Mutations in a nanobody designed against adenylyl-sulfate kinase

The target was adenylyl-sulfate kinase from Spirosoma: MNTNAIVIWLTGLSGAGKTTIAQELVRQLSRQGVKACNLDGDQLRKGLNANLSYSEADRTENVRRTAEVAKLMADNGIVPIVSLISPTQAMRSLARSIVSDHRFVLVYVNAPLALCEQRDVKQLYKKARLGLVTQFTGIDAAYEAPHDYDIELLTAYQDVLTCTASIQQYITHAYSTIDQ

The starting nanobody, numbered sequentially along its chain, was: QVQLQESGGGLVQAGGSLTLSCAVSGLTFSLIHMGWFRQAPGKEREFVAAIGSISGNTYYTDSVKGRFTISRDNAKNTVFLQMNSLKPEDTAVYYCAAADYGGPRSLRDGNIALYWGQGTQVTVSS

Structure prediction before any mutation:
């Protein structure tokens, strides 16, 4: 049995669809008998990361802690599925280095800013535009689109089931090439 | 039925230029990732260049950086490889490849299933 687990890391803007895709993927993997866990940035900030602000230093610490939890899960046969903005190349490189003993699969959840603002389910973009939330990625903090992603999901054109099917096809093919 | 048809190969002198084209049918072209691979006589097929669907991110193998440019025209369902400053070492059969999932990096790395064209010969004389 191959001991190297796959770590699925979803990056993208708030409102791009990361959490919805991650939750559906966990559900699908569970039905296949695969242990998986969604490590969601907003949920982690309600517990493990509750003491972290949105400063760049604390966003980096959020990424660091999330990657360390993902490593621990992967070491123990649980597929971590991270849904976290992780807006900079430096933050994503840090995550990759922390989980370097495992296959790090970077998933770019690519939705245009305008679509994310239109969705604005939690009113966060509205609050950011009014100045009630500062250092908000896409408004007054930068999002550096990744160039090193393994999977691109185009949520303006693809529904959640198409997106999860793309990730599952990648996983299936990757395990086939490893066993060879 | 998915079809990839390469064209534009031929014989060229070292230092010359060629443009390869690959017309794609049977897929929604604007949503697929495209790439070029090549296979020299007696060698394994190797990655040359890739271009992403919407993001348009490009990747090149080191030996062609600065000389080759991959581009796409979604209106014509066609991907191109502009090859400049050609060297005898570029002599190969060039294959067009497409992926309807994953991304251009995973296409490069062989981590996803690909559709293949039949290839077009490029010969660079010294």
């Amino acid at each position: 049995m191959n001991t190297n687990a796959i770590v699925i890391w979803l990056t993208g803007l708030s409102g791009a669809g990361k959490t919805t895709i991650a939750q559906e993927l966990v559900r699908q993997l569970s039905r296949q008998g695969v242990k998986a866990c969604n490590l969601d940035g907003d949920q982690l900030r309600k517990g493990l990361n509750a003491n972290l602000s949105y400063s760049e230093a604390d966003r980096t610490e959020n990424v660091r802690r999330t990657a360390e939890v993902a490593k621990l899960m992967a070491d123990n046969g649980i597929v971590p599925i991270v849904s976290l903005i992780s807006p900079t190349q430096a933050m994503r490189s840090l995550a990759r280095s922390i989980v370097s003993d495992h296959r790090f699969v970077l998933v770019y959840v690519n939705a245009p800013l305008a679509l994310c603002e239109q969705r604005d389910v939690k009113q966060l973009y509205k609050k950011a535009r009014l100045g009630l939330v500062t250092q908000f990625t896409g408004i007054d903090a930068a999002y550096e689109a990744p160039h090193d992603y393994d999977i691109e999901l185009l949520t303006a054109y693809q529904d959640v089931l198409t997106c999860t099917a793309s990730i599952q096809q990648y996983i299936t093919h990757a395990y086939s090439t490893i066993d060879q | 039925q998915v079809q990839l048809q390469e064209s534009g190969g031929g014989l060229v002198q070292a230092g010359g230029s060629l443009t390869l084209s690959c017309a794609v049918s049977g897929l929604t072209f604007s949503l697929i990732h495209m790439g070029w691979f090549r296979q020299a006589p007696g060698k394994e097929r190797e990655f040359v260049a890739a271009i992403g669907s919407i993001s348009g991110n490009t990747y090149y193998t080191d030996s062609v950086k600065g000389r080759f440019t991959i581009s796409r025209d979604n209106a014509k369902n066609t991907v191109f490889l502009q090859m400049n400053s050609l060297k005898p070492e570029d002599t190969a059969v060039y294959y067009c490849a497409a992926a309807d999932y994953g991304g251009p990096r995973s296409l490069r790395d062989g981590n996803i299933a690909l559709y293949w064209g039949q290839g077009t010969q490029v010969t660079v004389s010294s």

Every structure and binding outcome here came from computation, and none was measured in an experiment.

1. The first candidate had tryptophan in place of Ile54 and phenylalanine in place of Tyr59, both in the binder's CDR2. Ile54 had rested against the target's Leu154 and Tyr157, and Tyr59 had hydrogen-bonded to the backbone of its His147. For binding to the target, the pair was predicted to be detrimental. No reliable pose emerged. The indole may have been too bulky, or the hydroxyl may have been missed, but this candidate could not separate the two.

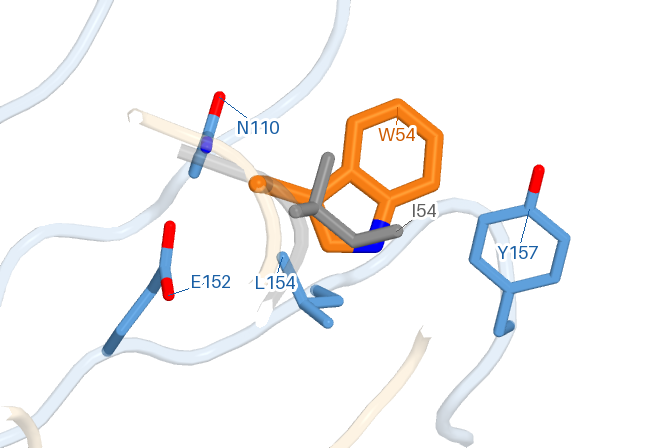
Tryptophan in place of Ile54 near the target's Glu152, Leu154 and Tyr157, with the old side chain gray, the new one orange and target residues blue. Dashes in these pictures mark polar contacts in a single prediction; the text goes by what most predictions agree on, which may be fewer bonds.

2. Threonine was put in place of Ser55, a CDR2 residue that hydrogen-bonded to the target's Tyr149 and Glu152. This candidate was predicted to bind far less avidly than the parent sequence, still the starting design. It could not be placed with confidence. Threonine keeps the hydroxyl, so its extra methyl probably crowded the site or strained the loop.

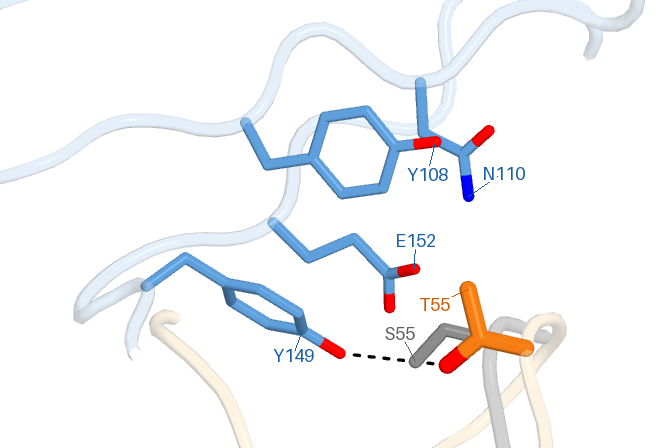
Threonine in place of Ser55, beside the target's Tyr149 and Glu152.

3. Asparagine in place of Ser55 brought an amide to the same two target partners, Tyr149 and Glu152. Its affinity was estimated to be far lower than that of the parent sequence, and its pose was uncertain. Both replacements could form hydrogen bonds but were larger than serine, which suggested that size mattered here.

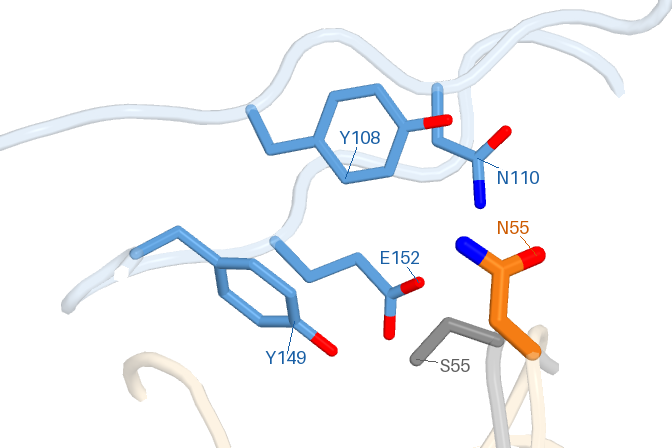
Asparagine in place of Ser55, overlaid on the parent's pose near the target's Tyr149 and Glu152.

4. Glycine in place of Ile54 removed the side chain that lay against the target's Leu154 and Tyr157. In the model, this mutation favored binding. The backbone of Gly54 now hydrogen-bonded to Glu152 on a target strand. A smaller, more flexible residue probably let CDR2 approach that carboxylate, which may have been worth more than the hydrophobic contact. This candidate became the parent sequence.

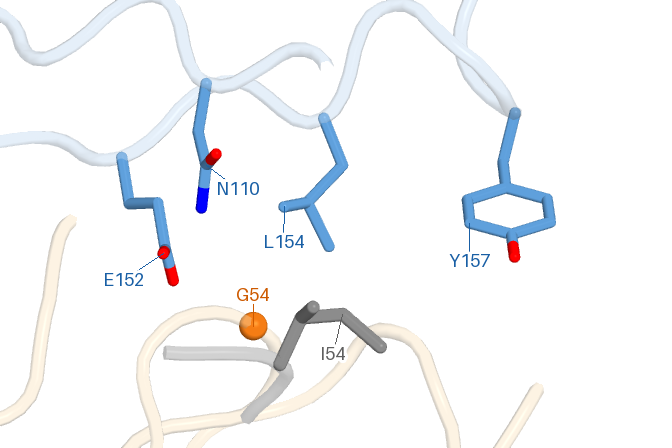
Glycine in place of Ile54, with the target's Glu152, Leu154 and Tyr157.

5. In CDR3, phenylalanine was put in place of Pro104, whose ring sat against the target's Tyr149. For binding, the mutation was computed to be strongly detrimental, and it left no dependable pose. Although two aromatic rings can stack well, proline also restrains the backbone, and the loop may have needed that shape.

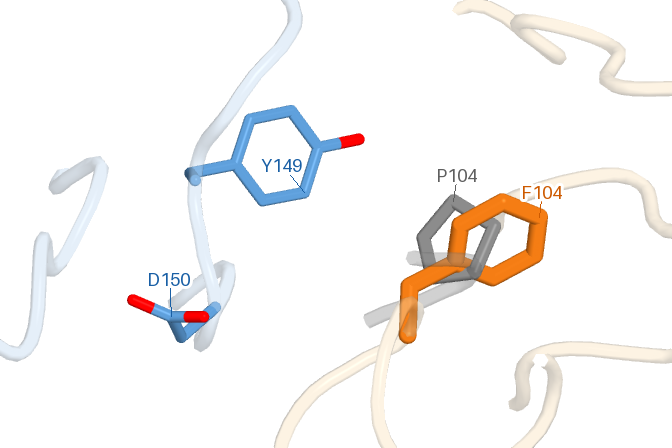
Phenylalanine in place of Pro104, overlaid on the parent's pose by the target's Tyr149 and Asp150.

6. Arginine went in place of Gly103, a CDR3 residue joined backbone to backbone with the target's Asp150 by a hydrogen bond. The candidate was expected to bind much less avidly than the parent sequence. The model found no convincing arrangement. Despite the acidic residues nearby, such a close approach of two main chains probably left no room for a long side chain.

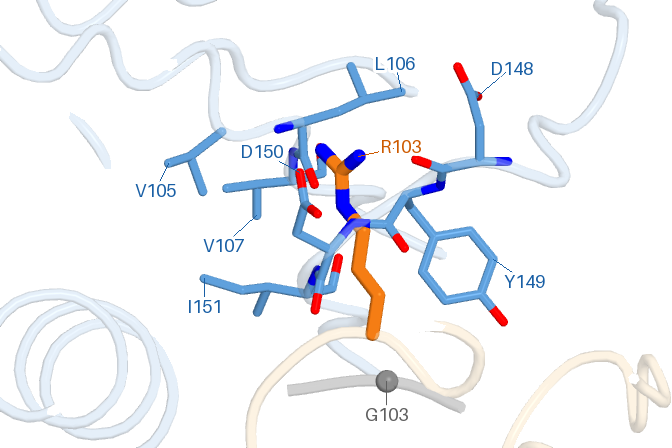
Arginine in place of Gly103, overlaid on the parent's pose near the target's Asp148, Tyr149, Asp150 and Ile151.

7. The next candidate had asparagine in place of Ser106, which from CDR3 hydrogen-bonded to the backbone of the target's Asp150 and touched Tyr170. Its estimated affinity fell far below that of the parent sequence, with no trustworthy pose. Serine seemed to fit a narrow space between a target loop and helix that the longer amide could not.

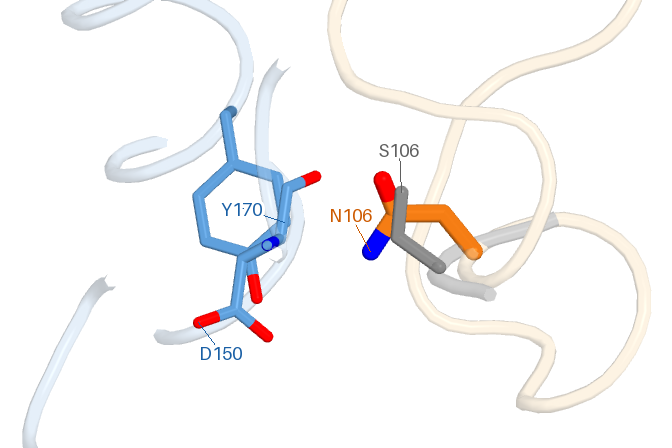
Asparagine in place of Ser106, with the target's Asp150 and Tyr170.

8. Glutamine in place of Pro104 offered the target's Tyr149 a flexible polar chain where it had met a compact ring. This mutation strongly disfavored binding in the prediction, and the pose was unresolved. With two quite different replacements faring alike, the loss of proline itself was the likeliest cause.

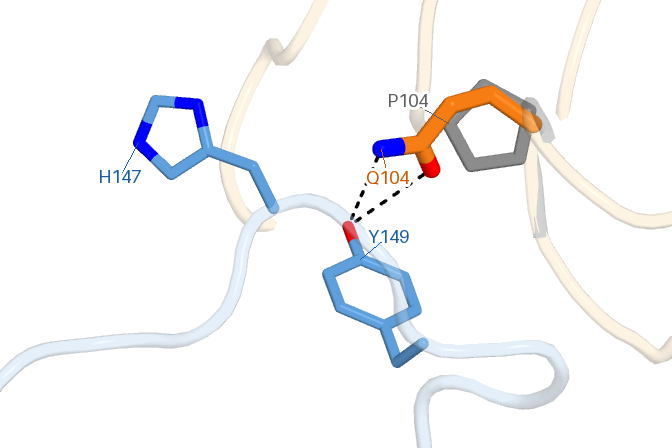
Glutamine in place of Pro104, near the target's His147 and Tyr149.

9. This candidate combined phenylalanine in place of Tyr59 with serine in place of Asn111. Tyr59 had bonded to the backbone of the target's His147, while Asn111, in CDR3, had lain against Tyr170 and bonded through its own backbone to His173. For binding, the pair was predicted to be neutral, and the parent sequence was retained. Phe59 only grazed His147, whereas Ser111 kept both of the asparagine's contacts. Unless the two effects cancelled, the tyrosine hydroxyl was dispensable, which cast suspicion on Trp54 in the first candidate.

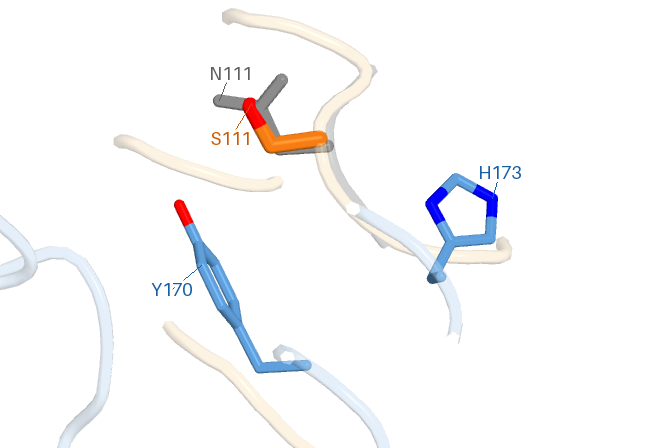
Serine in place of Asn111, beside the target's Tyr170 and His173.

10. Histidine in place of Tyr101 was paired with leucine in place of Asn111, both in CDR3. Tyr101 had lain across Ser166, Gln169 and Tyr170 on a target helix, where Asn111 also met Tyr170 and His173. The candidate was predicted to bind far less avidly than the parent sequence and had no well-defined pose. The smaller histidine may have covered the helix poorly, or leucine may have fitted badly, and neither could be blamed alone.

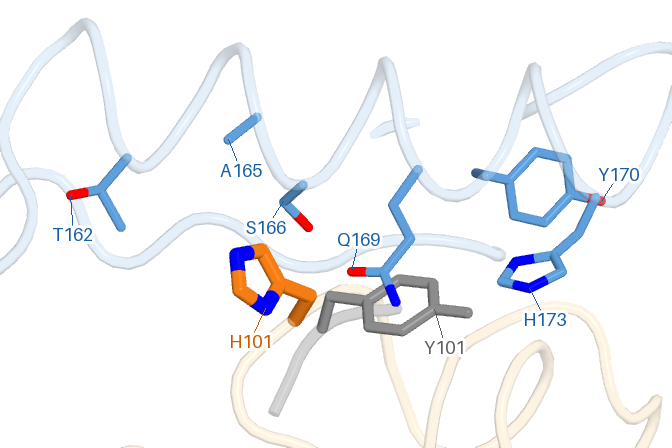
Histidine in place of Tyr101, with the target's Ser166, Gln169, Tyr170 and His173.

11. Threonine in place of Ser106 added a methyl to the residue that bonded to the backbone of the target's Asp150 and touched Tyr170. Affinity was estimated to be lower than that of the parent sequence. Thr106 scarcely reached either partner. The binder's Asn111 and Ile112 both left Tyr170, and Asn111 lost its bond to His173, although Ile112 now touched His173 and the Gly102 backbone bonded to Ser166. As with asparagine, extra bulk seemed to be the trouble, here shifting CDR3 along the helix.

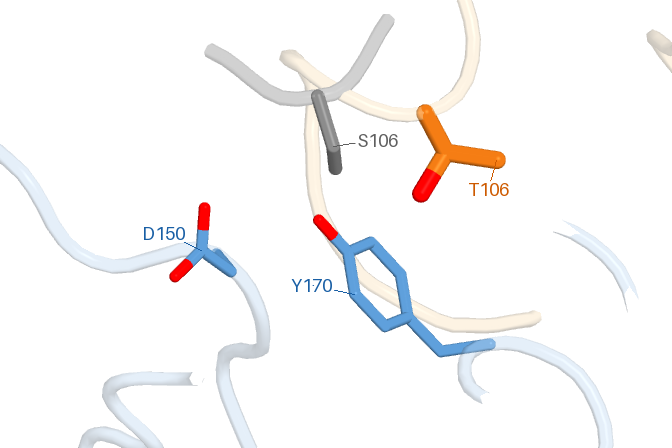
Threonine in place of Ser106, with the target's Asp150 and Tyr170.

12. In CDR1, alanine was put in place of Leu31, which leaned on the target's Tyr157. The model indicated that this mutation disfavored binding. Ala31 made no lasting contact, and in CDR3 the Asn111 backbone lost its bond to His173 while Gly102 gained one to Ser166. A methyl was probably too short to cover the aromatic ring as leucine had.

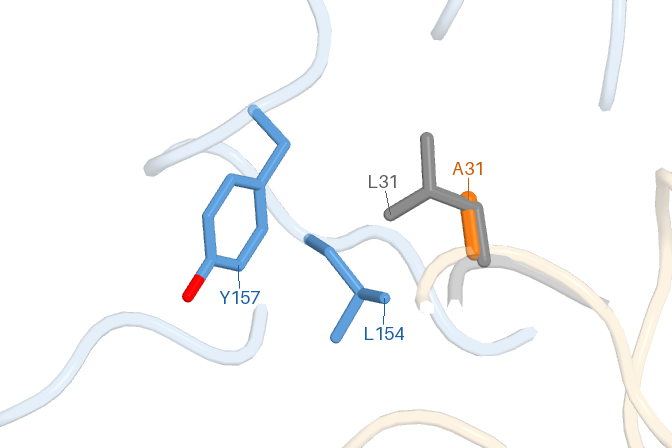
Alanine in place of Leu31, near the target's Leu154 and Tyr157.

13. Tryptophan in place of Tyr101 enlarged the ring lying on the target's Ser166, Gln169 and Tyr170. For binding, this single mutation was predicted to be severely detrimental, and no credible pose was found. The helix face apparently needed more than just an aromatic group, perhaps tyrosine's particular outline or its hydroxyl.

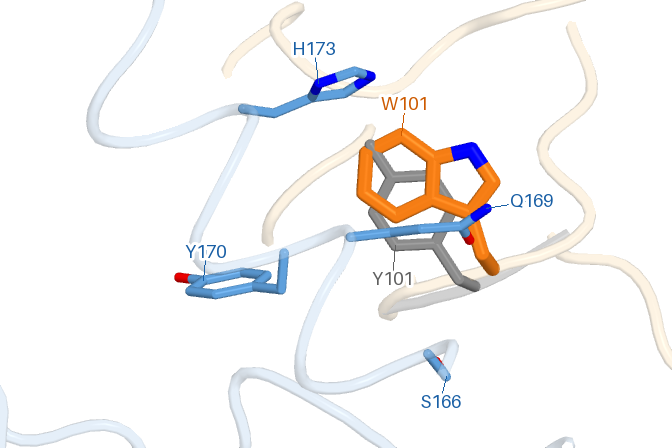
Tryptophan in place of Tyr101, with the target's Ser166, Gln169, Tyr170 and His173.

14. Valine in place of Ile112 trimmed one carbon from a CDR3 side chain resting on the target's Tyr170. The candidate was expected to bind more avidly than the parent sequence. Val112 still touched Tyr170, and the backbones of Val112 and Gly110 now bonded to His173, while that of Asn111 no longer did. The shorter side chain may have let the loop settle more closely on the helix. The mutation was carried forward alongside Gly54.

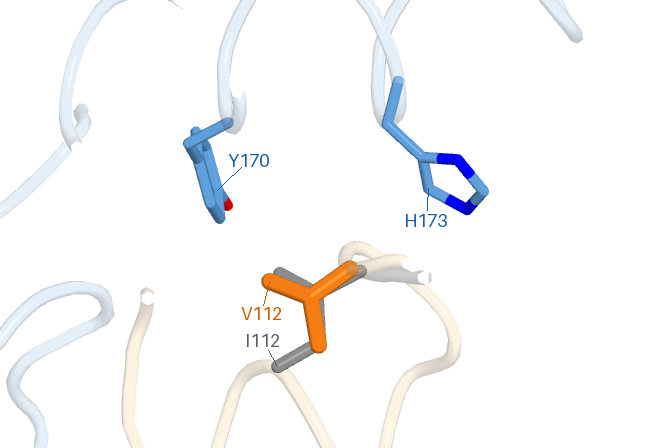
Valine in place of Ile112, beside the target's Tyr170 and His173.

15. Tryptophan was put in place of Tyr59, whose contact had been the hydrogen bond to the backbone of the target's His147. Its affinity was estimated to be higher than that of the parent sequence. Trp59 gave up that bond and lay against both His147 and Asp148. Given the apparent tolerance of phenylalanine, broad coverage of this target loop seemed more useful than the hydroxyl. Trp59 joined the parent sequence.

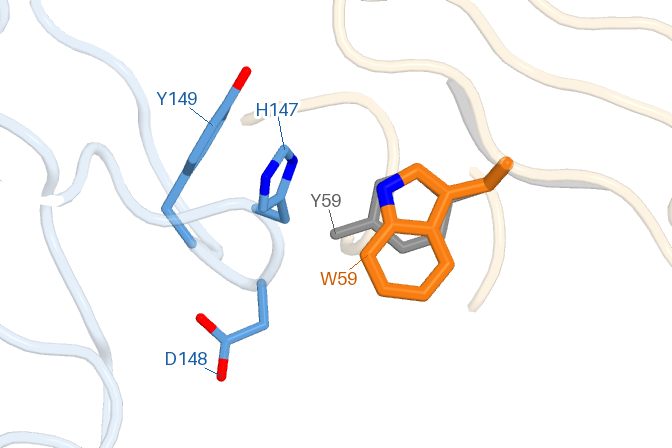
Tryptophan in place of Tyr59, with the target's His147, Asp148 and Tyr149.

16. Alanine in place of Tyr101 came together with proline in place of Arg105, both in CDR3. Tyr101 had covered the target's Ser166, Gln169 and Tyr170. Arg105 had lain against Asp148 and bonded to its backbone, close to the like charge of the target's Arg96. Together the mutations were computed to disfavor binding heavily, and the binder could not be positioned reliably. Lost helix coverage, a lost hydrogen bond or the stiffness of consecutive prolines could each have contributed.

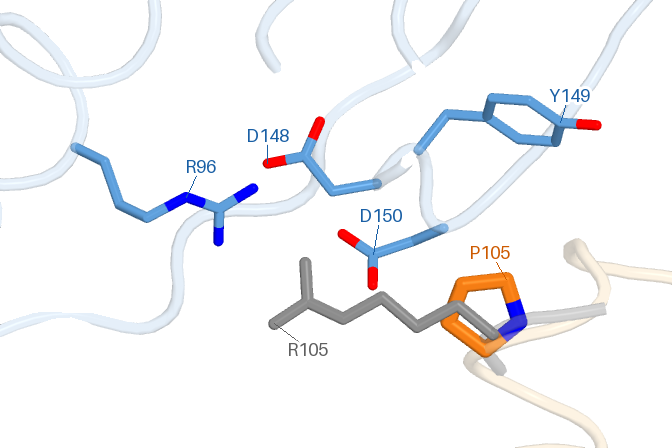
Proline in place of Arg105, overlaid on the parent's pose near the target's Arg96, Asp148 and Asp150.

17. This candidate had arginine in place of Ser30 and serine in place of Gly54. Ser30, in CDR1, had made no persistent contact, and Gly54 had bonded through its backbone to the target's Glu152. For binding, the pair was predicted to be beneficial. Arg30 lay against Tyr157, and Ser54 hydrogen-bonded to Glu152. CDR2 also rearranged: Ser55 lost its bond to Tyr149 and its backbone bond to Glu152, while Asn57 traded a bond to the backbone of the target's Pro146 for one to Tyr149. Arginine can lie well on an aromatic ring, and a small hydroxyl suits a carboxylate, so either mutation may have helped. Both were kept.

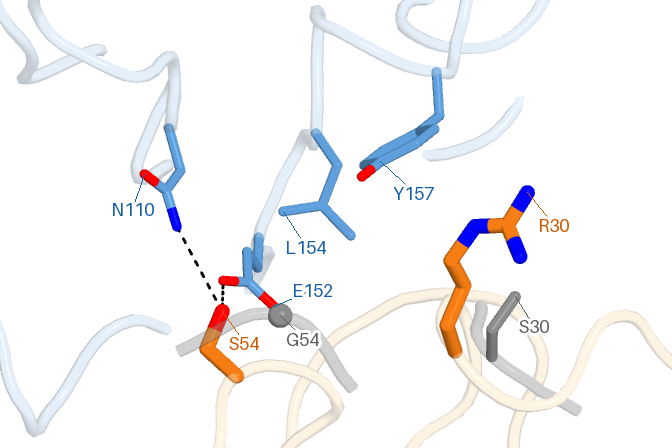
Serine in place of Gly54 and arginine in place of Ser30, with the target's Glu152, Leu154 and Tyr157.

18. Tyrosine in place of Arg105 removed the positive charge near the target's Arg96, along with the side chain that touched Asp148 and bonded to its backbone. The candidate was predicted to bind far less avidly than the parent sequence. Tyr105 still touched Asp148 but made no hydrogen bond, while the binder's Arg30 gained one to Tyr157. Arginine's bond and its charge near the acidic Asp148 and Asp150 probably outweighed any repulsion from Arg96.

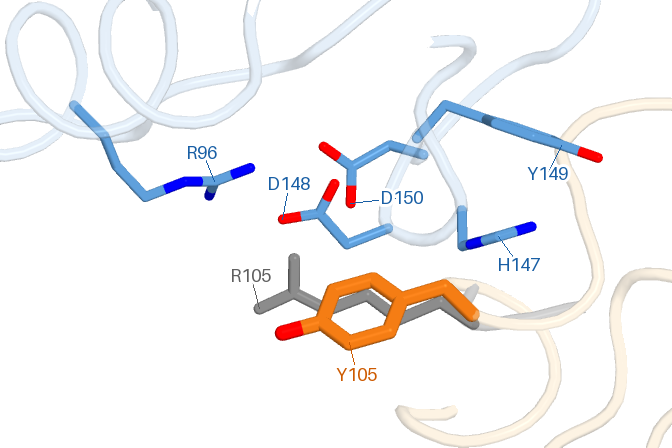
Tyrosine in place of Arg105, with the target's Arg96, Asp148 and Asp150.

The best design was candidate 17, which differed from the start by Arg30, Ser54, Trp59 and Val112. It was predicted to bind far better than the starting nanobody, with a confidently modelled interface.

Its sequence was: QVQLQESGGGLVQAGGSLTLSCAVSGLTFRLIHMGWFRQAPGKEREFVAAIGSSSGNTWYTDSVKGRFTISRDNAKNTVFLQMNSLKPEDTAVYYCAAADYGGPRSLRDGNVALYWGQGTQVTVSS

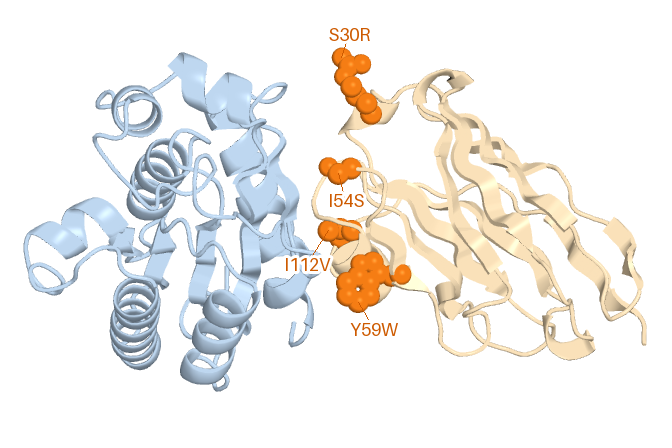
The final complex, with the target pale blue, the binder pale orange and the side chains that differ from the start as orange spheres.

The predictions favored a binder whose CDR3 ran closely along the target's Asp148 to Glu152. Gly102 and Gly103 paired backbones with Glu152 and Asp150, Pro104 met Tyr149, Arg105 engaged Asp148, and the small Ser106 fitted between Asp150 and Tyr170. On the target's helix, they favored tyrosine at binder position 101 and the compact hydrophobic valine at 112, while position 111 appeared to accept serine as well as asparagine.

In CDR2, the models preferred small residues near the target's Glu152, with glycine or serine at 54 and serine at 55, beside the hydrogen bonds of Ser53 and Asn57. Larger side chains suited the flanks: tryptophan at 59 over His147 and Asp148, and leucine at 31, possibly helped by arginine at 30, against Tyr157. The predictions argued against adding bulk at binder positions 55, 103 and 106, even a single methyl at 55 or 106, against shortening Leu31, and against replacing Tyr101, Pro104 or Arg105.